Student: An exposed phenylalanine, on a loop among acidic residues, stands out at this site. The target is the protein required for attachment to host cells from Maricaulis, or possibly one domain of it.

Target sequence: MKKALIDTVTWLAAFDGGKALIWHNEGFDDQPNLKLVETLGIDNPPDRDQGEDRPGRFPDPAHGRSAVSETDFHQQAKARFVDDVVEYLNKACAEKKFDRLVVMAPARALGEARSQFSDALAECLIEDPVDVTNEPVDKIEKRLAGLLTG

Starting minibinder: SPPYISNPEHLEEMEEAVDNLLAELGDDAQAERMRSLARQVLRSMAENRGSAESLEEFKRLRRLKVAYRQQ

The predicted pose of the binder on its target:
């Protein structure tokens, strides 16, 4: 990707199946400075889409199938959370809140997310298949600098 | 991350970014406010050469640019 000037609004989204941290890079490609924009979690999703139940609040129709149903609900909850994160990012992109997006997420989460990136988002997206949701911000900044300048 | 600009190439990037912004502005009241802030940023960079103040003023201008594009 071409080197961007500091007036290019760059966001970074770091997520896995349970939480997302959304950052604005207020610095330079070779010297990033991340400021937190938003935190999303599987128990604290973005603003409600339209009265849907929270993930993991499905009725349990049969006790003898609960173990399988709990595994299915857990995986569905993770997939729905990733969908919610992508919907947030697609909306922010459509609202022109950034010019470029870096996504850092484990390969499985990226695989889940890819089919749901809007065409507009995909055109300004850089993917990095790593889970950095538990890393200190200075390590995320160093990785971002390597990505943007390498 | 350091909060100030120590790299001369970064100062050149900020100046180019301000020039690019000025070139895309129209004639409305919001554009005039943005031109006024852009001139202030250029003066600050000339006088204070990469101070934390000049960077913070540039960041305000960039946030206004995002809002302006959403009109």
């Amino acid at each position: 990707m071409k080197k961007a000037l500091i007036d290019t609004v760059t966001w970074l989204a770091a997520f896995d199946g349970g939480k997302a941290l959304i950052w604005h890079n207020e610095g330079f490609d070779d010297q990033p400075n991340l400021k937190l924009v938003e935190t999303l979690g599987i128990d604290n999703p973005p603003d409600r889409d339209q009265g849907e139940d929270r993930p993991g609040r499905f009725p349990d129709p049969a006790h003898g199938r609960s173990a399988v149903s709990e595994t299915d609900f857990h995986q569905q909850a993770k997939a729905r959370f990733v969908d919610d994160v992508v919907e947030y990012l697609n909306k922010a992109c459509a609202e022109k809140k950034f010019d470029r997006l870096v996504v850092m997420a484990p390969a499985r989460a990226l695989g889940e997310a890819r089919s749901q990136f809007s065409d507009a988002l995909a055109e300004c997206l850089i993917e990095d298949p790593v889970d950095v949701t538990n890393e200190p911000v200075d390590k995320i900044e160093k990785r971002l600098a390597g990505l943007l300048t390498g | 991350s350091p909060p100030y600009i120590s790299n001369p190439e970064h100062l050149e990037e900020m100046e180019e970014a301000v020039d690019n912004l000025l070139a895309e502005l129209g004639d409305d009241a919001q554009a005039e406010r943005m031109r006024s802030l852009a001139r202030q940023v250029l003066r600050s960079m000339a006088e204070n050469r990469g101070s934390a103040e000049s960077l913070e003023e540039f960041k305000r201008l960039r946030r206004l640019k995002v809002a302006y594009r959403q009109q």

How does the binder meet it?

Tutor: Its first helix lies against target K3, L5, I6, D7 and that phenylalanine, F28. Its third helix also touches I6 and D7, and reaches E26, V9 and the stretch from E95 to D99. Every structure and effect here is a computed prediction, with no experiment to confirm it.

Student: I need a binder at least as good as the running best, for now the starting design. Does R62→Y clear that bar?

Tutor: No, it is predicted to fall far short. Binder R62, on the third helix, hydrogen-bonds to the backbone of target I6 and E26 and rests against D7, V9 and E26. With tyrosine, no reliable binding arrangement emerges. A rigid ring probably cannot replace arginine's long reach and spread of hydrogen-bond donors.

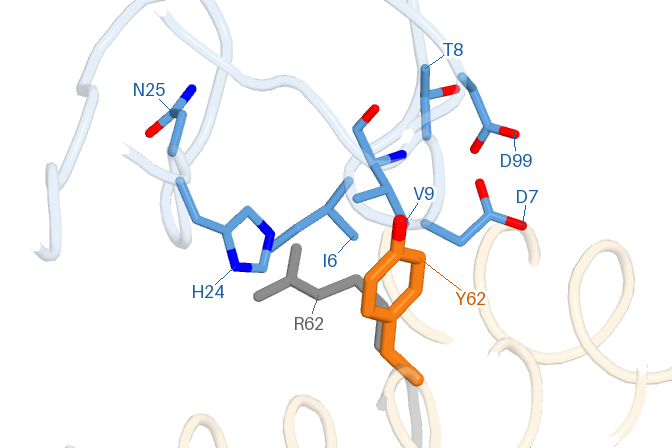
R62→Y overlaid on the earlier pose near target I6, D7 and V9, with the old side chain gray, the new one orange and target residues blue. These views use one predicted model apiece and draw its polar contacts as dashes; only those that persist from model to model count as bonds in the text.

Student: Is binding preserved in the R69→L mutant?

Tutor: No, predicted binding drops sharply. Binder R69, toward the end of the third helix, forms a salt bridge with target D99. Leucine is shorter and uncharged, and the mutant cannot be placed with any certainty, which suggests that this charge pair matters.

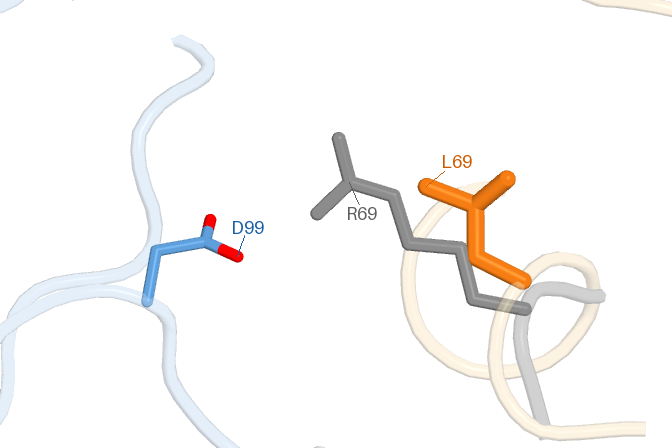
R69→L overlaid on the earlier pose beside target D99.

Student: Does F58→L make a better or a worse binder?

Tutor: A better one, by prediction. Binder F58, on the third helix, lies against target I6 and D7; leucine keeps those contacts and adds F28. Elsewhere, binder N7 gains a hydrogen bond to target D30, and binder H10 and E13 settle against I6, while H10 loses target Q31 and binder M14 loses F28. The smaller hydrophobic side chain may let the surfaces nest more closely. This mutant becomes the running best.

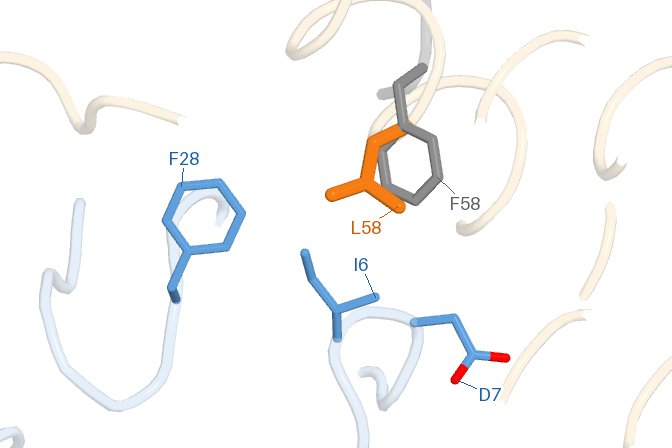
F58→L with target I6, D7 and F28.

Student: Does adding V66→I give something at least as good?

Tutor: No, it comes out far worse in the prediction. Binder position 66, on the third helix, touches target V9 and K97 with either side chain. The losses appear on the first helix: binder E13 gives up target L5 and its hydrogen bond to the I6 backbone, and binder E16 loses a salt bridge with target K3. One extra carbon may be enough to shift the whole binder.

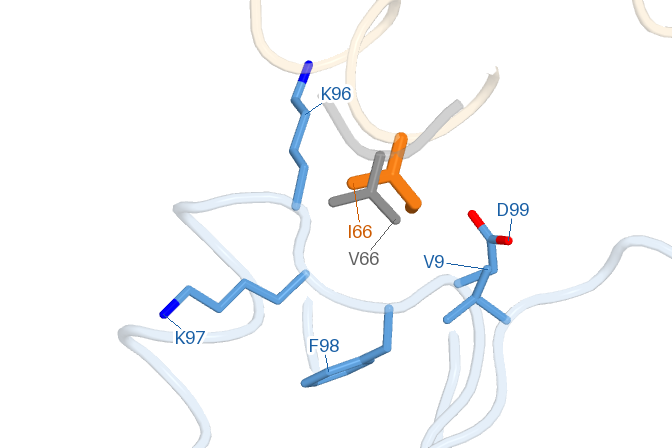
V66→I with target V9, K96 and K97.

Student: Does binding survive R62→F?

Tutor: No, it is predicted to be greatly reduced. In the running best, binder R62 hydrogen-bonds to the backbone of target I6, E26 and G27 and lies against D7 and V9. Phenylalanine's ring cannot donate such bonds, a likely reason the mutant finds no convincing fit.

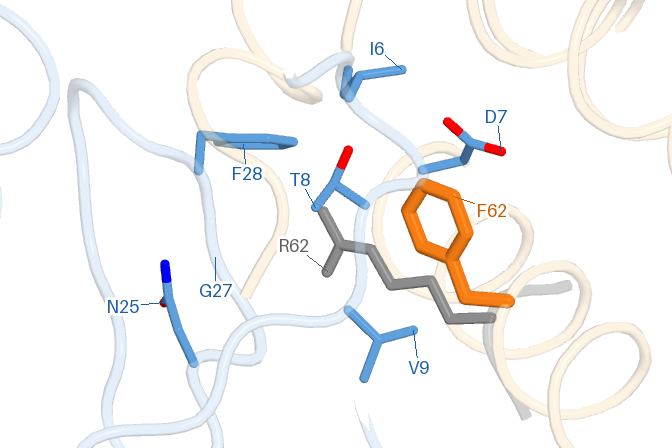
R62→F overlaid on the earlier pose near target I6, D7, V9 and G27.

Student: Is L58→N a change for better or worse?

Tutor: Much worse, as modelled. Binder L58 sits against target I6, D7 and F28, whereas the asparagine mutant has no dependable placement. Asparagine is similar in size but polar, and its amide is probably a poor partner for I6 and F28.

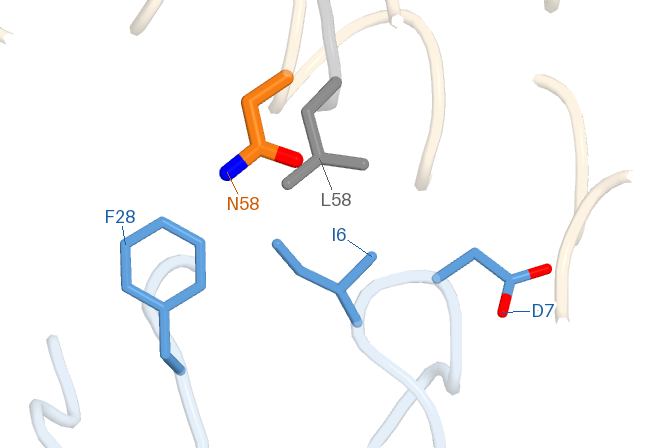
L58→N overlaid on the earlier pose near target I6, D7 and F28.

Student: Does E13→R measure up to the running best?

Tutor: No, the prediction puts it far below. Binder E13, on the first helix, lies along target L5 and I6 and hydrogen-bonds to the I6 backbone. With arginine, the docking becomes uncertain. Glutamate can accept a bond from a backbone NH, which arginine's side chain cannot, and a positive charge may also be unwelcome near target K3.

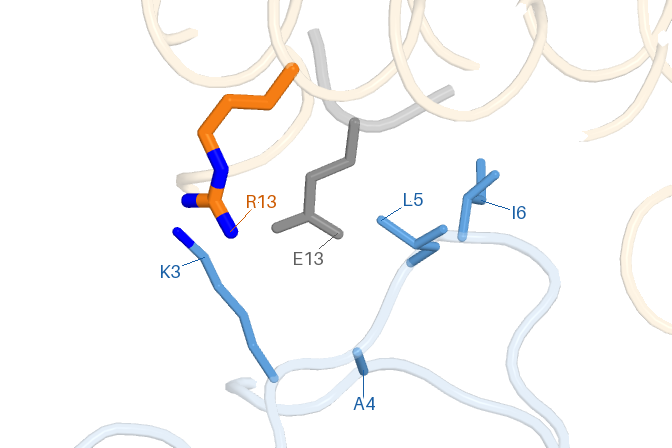
E13→R with target K3, L5 and I6.

Student: Is binding retained with H10→Y?

Tutor: No, it is expected to weaken greatly. Binder H10, on the first helix, nestles against target I6 and F28 while hydrogen-bonding to D30. Tyrosine yields no trustworthy complex. It too is aromatic and can hydrogen-bond, but is perhaps too long to do both jobs in this space.

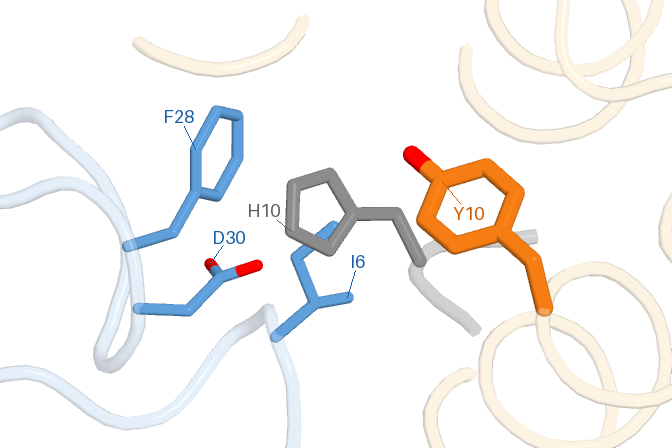
H10→Y overlaid on the earlier pose near target I6, F28 and D30.

Student: Would E13→I give a better or a worse binder?

Tutor: A far worse one, the prediction says, with no clear way to bind. Isoleucine might seem suited to target L5 and I6, but it cannot make binder E13's hydrogen bond to the I6 backbone. Together with the arginine result, this suggests the position needs a hydrogen-bond acceptor.

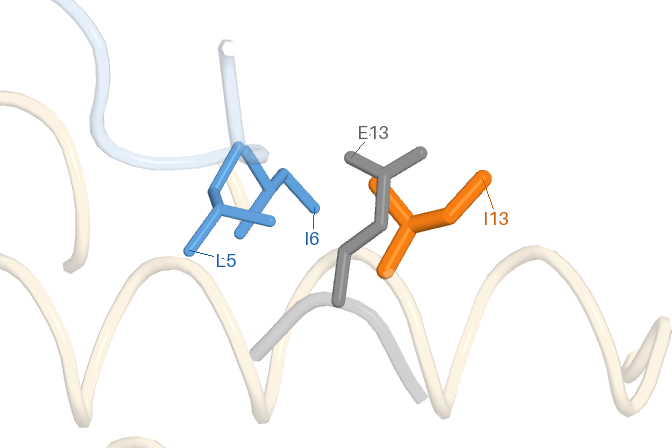
E13→I overlaid on the earlier pose near target L5 and I6.

Student: Does L58→M at least match the running best?

Tutor: No, it is predicted to miss by a wide margin. Binder L58's contacts with target I6, D7 and F28 give way to an uncertain arrangement. Methionine is hydrophobic too, but longer, unbranched and more flexible. Since phenylalanine and asparagine also fare worse, leucine's shape seems to count along with its hydrophobicity.

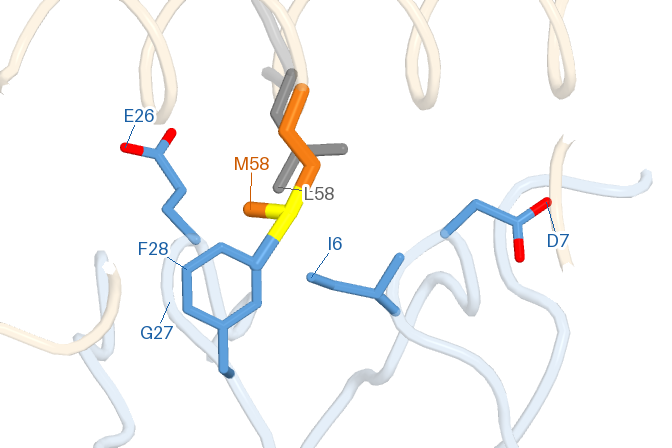
L58→M with target I6, D7 and F28.

Student: Is binding preserved with Q70→F?

Tutor: No, computed binding falls steeply. Binder Q70, at the end of the third helix, hydrogen-bonds to the backbone of target E95. The phenylalanine mutant cannot be positioned reliably, plausibly because it loses that bond and brings a hydrophobic ring to a charged surface.

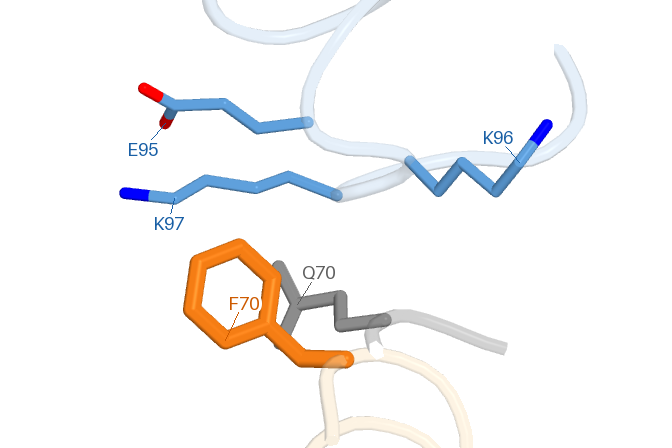
Q70→F with target E95, K96 and K97.

Student: Now that the binder carries L58, does R62→Y make it better or worse?

Tutor: Again the prediction is far worse. Binder R62's bonds to the backbone of target I6, E26 and G27 are replaced by no credible fit. Tyrosine fares badly in both backgrounds, as phenylalanine does in this one, so an aromatic ring appears unsuitable with or without a hydroxyl.

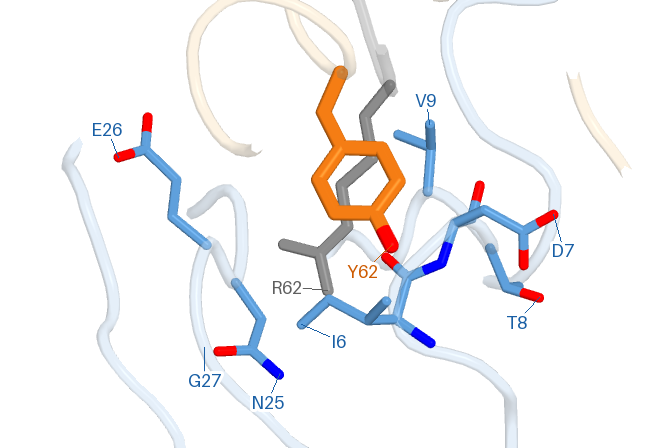
R62→Y with target I6, D7, V9, E26 and G27.

Student: Does V66→F reach the standard of the running best?

Tutor: No, it is modelled as much weaker. Binder V66 tucks against target V9 and K97, and phenylalanine leaves the complex poorly defined. As even isoleucine is costly, there is probably little room beyond a valine.

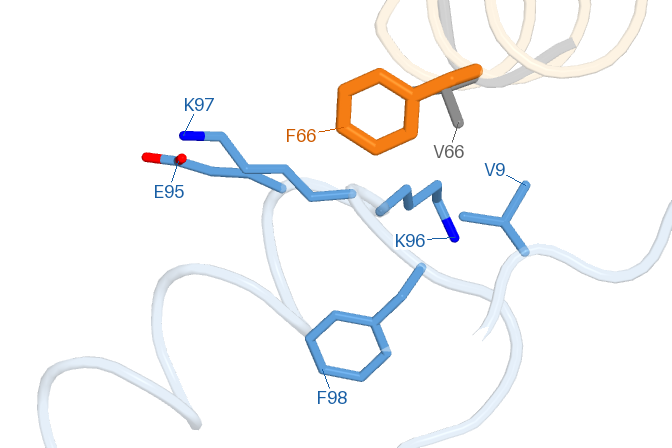
V66→F overlaid on the earlier pose near target V9 and K97.

Student: Does binding hold up with E16→D?

Tutor: No, it is predicted to be much reduced. Binder E16, on the first helix, touches target L5 and forms a salt bridge with K3. Aspartate keeps L5 but loses the bridge, presumably because it is one carbon shorter. Binder E13 also slips off L5, and a new contact between binder Y4 and target Q31 apparently does not compensate.

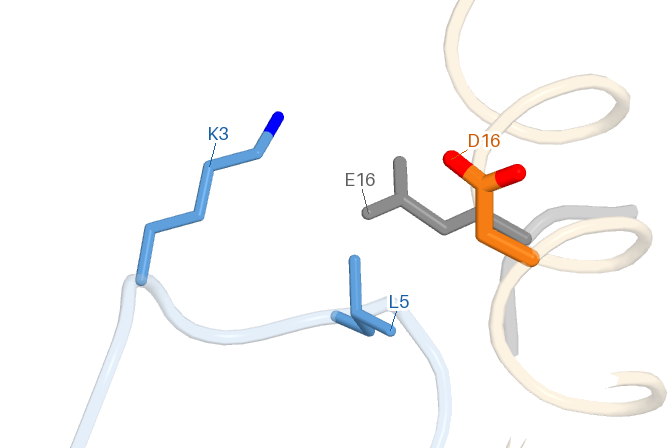
E16→D with target K3 and L5.

Student: Does P3→L turn this into a better or a worse binder?

Tutor: A better binder, according to the prediction. Binder P3, in the opening loop, rests on target F28 and Q31, yet leucine makes no consistent contact with the target, so its own contacts do not explain the gain. Removing proline's rigid ring may free the loop to settle differently. This mutant, which also carries F58→L, becomes the running best.

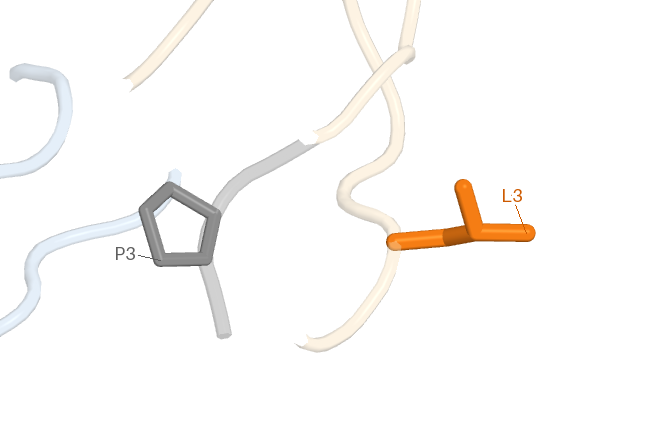
P3→L, with the old binder overlaid on the new pose and no target residue close enough to be drawn.

Student: Is E16→R at least as good as that?

Tutor: No, it is predicted to be worse. Arginine at binder position 16 still touches target L5, but the salt bridge with K3 becomes a close approach of like charges. Alongside the aspartate result, this suggests that both negative charge and reach matter.

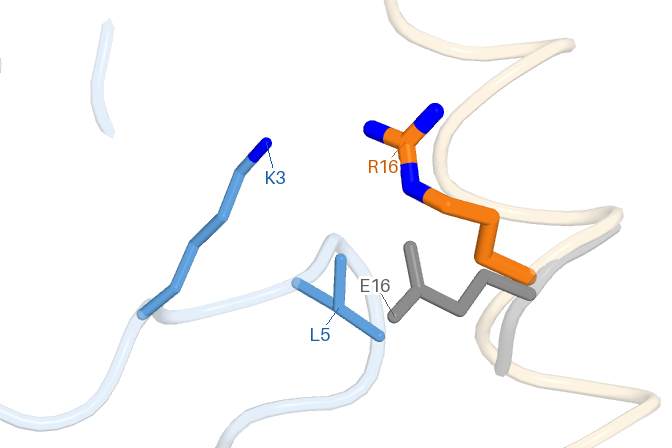
E16→R with target K3 and L5.

Student: Which design is best overall?

Tutor: The one with P3→L + F58→L, predicted to bind far better than the start, with a confidently modelled interface.

Final sequence: SPLYISNPEHLEEMEEAVDNLLAELGDDAQAERMRSLARQVLRSMAENRGSAESLEELKRLRRLKVAYRQQ

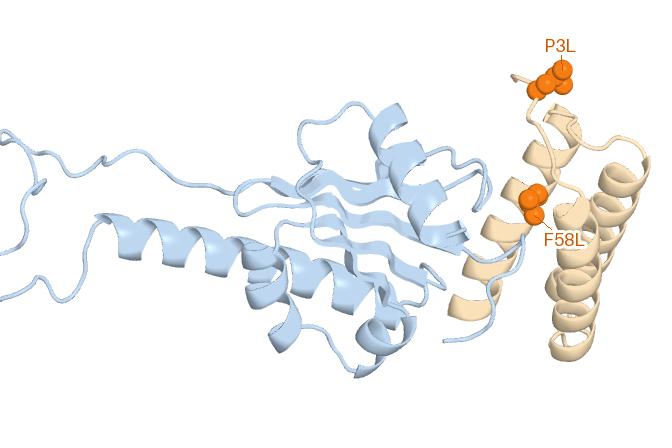
The whole final complex, with the target pale blue, the binder pale orange and the side chains that differ from the start as orange spheres.

Student: What does this target want from a binder?

Tutor: The predictions favor close hydrophobic cover for target I6 and F28, with leucine at binder 58 and a compact histidine at 10 that also bonds to target D30. In the final model, binder M14 and M45 also touch I6, and binder Y4 and L55 touch F28. The binder's opening loop, which bonds to target Q31 and D30, does better with leucine than proline at position 3.

Around that patch, they favor side chains that bond to the target's backbone: binder E13 to I6, R62 to I6, E26 and G27, and Q70 to E95. Charges should be complementary and able to reach, as with binder E16 to target K3 and binder R69 to target D99. Binder K59 and K65 also pair with target acids, though no replacement tests them. Position 66 suits a small valine against target V9 and K97.

The predictions argue against extra bulk at binder 10 or 66, asparagine or methionine at 58, a shorter acid at 16, arginine at 13 or 16, and trading a hydrogen bond or salt bridge for a hydrophobic side chain.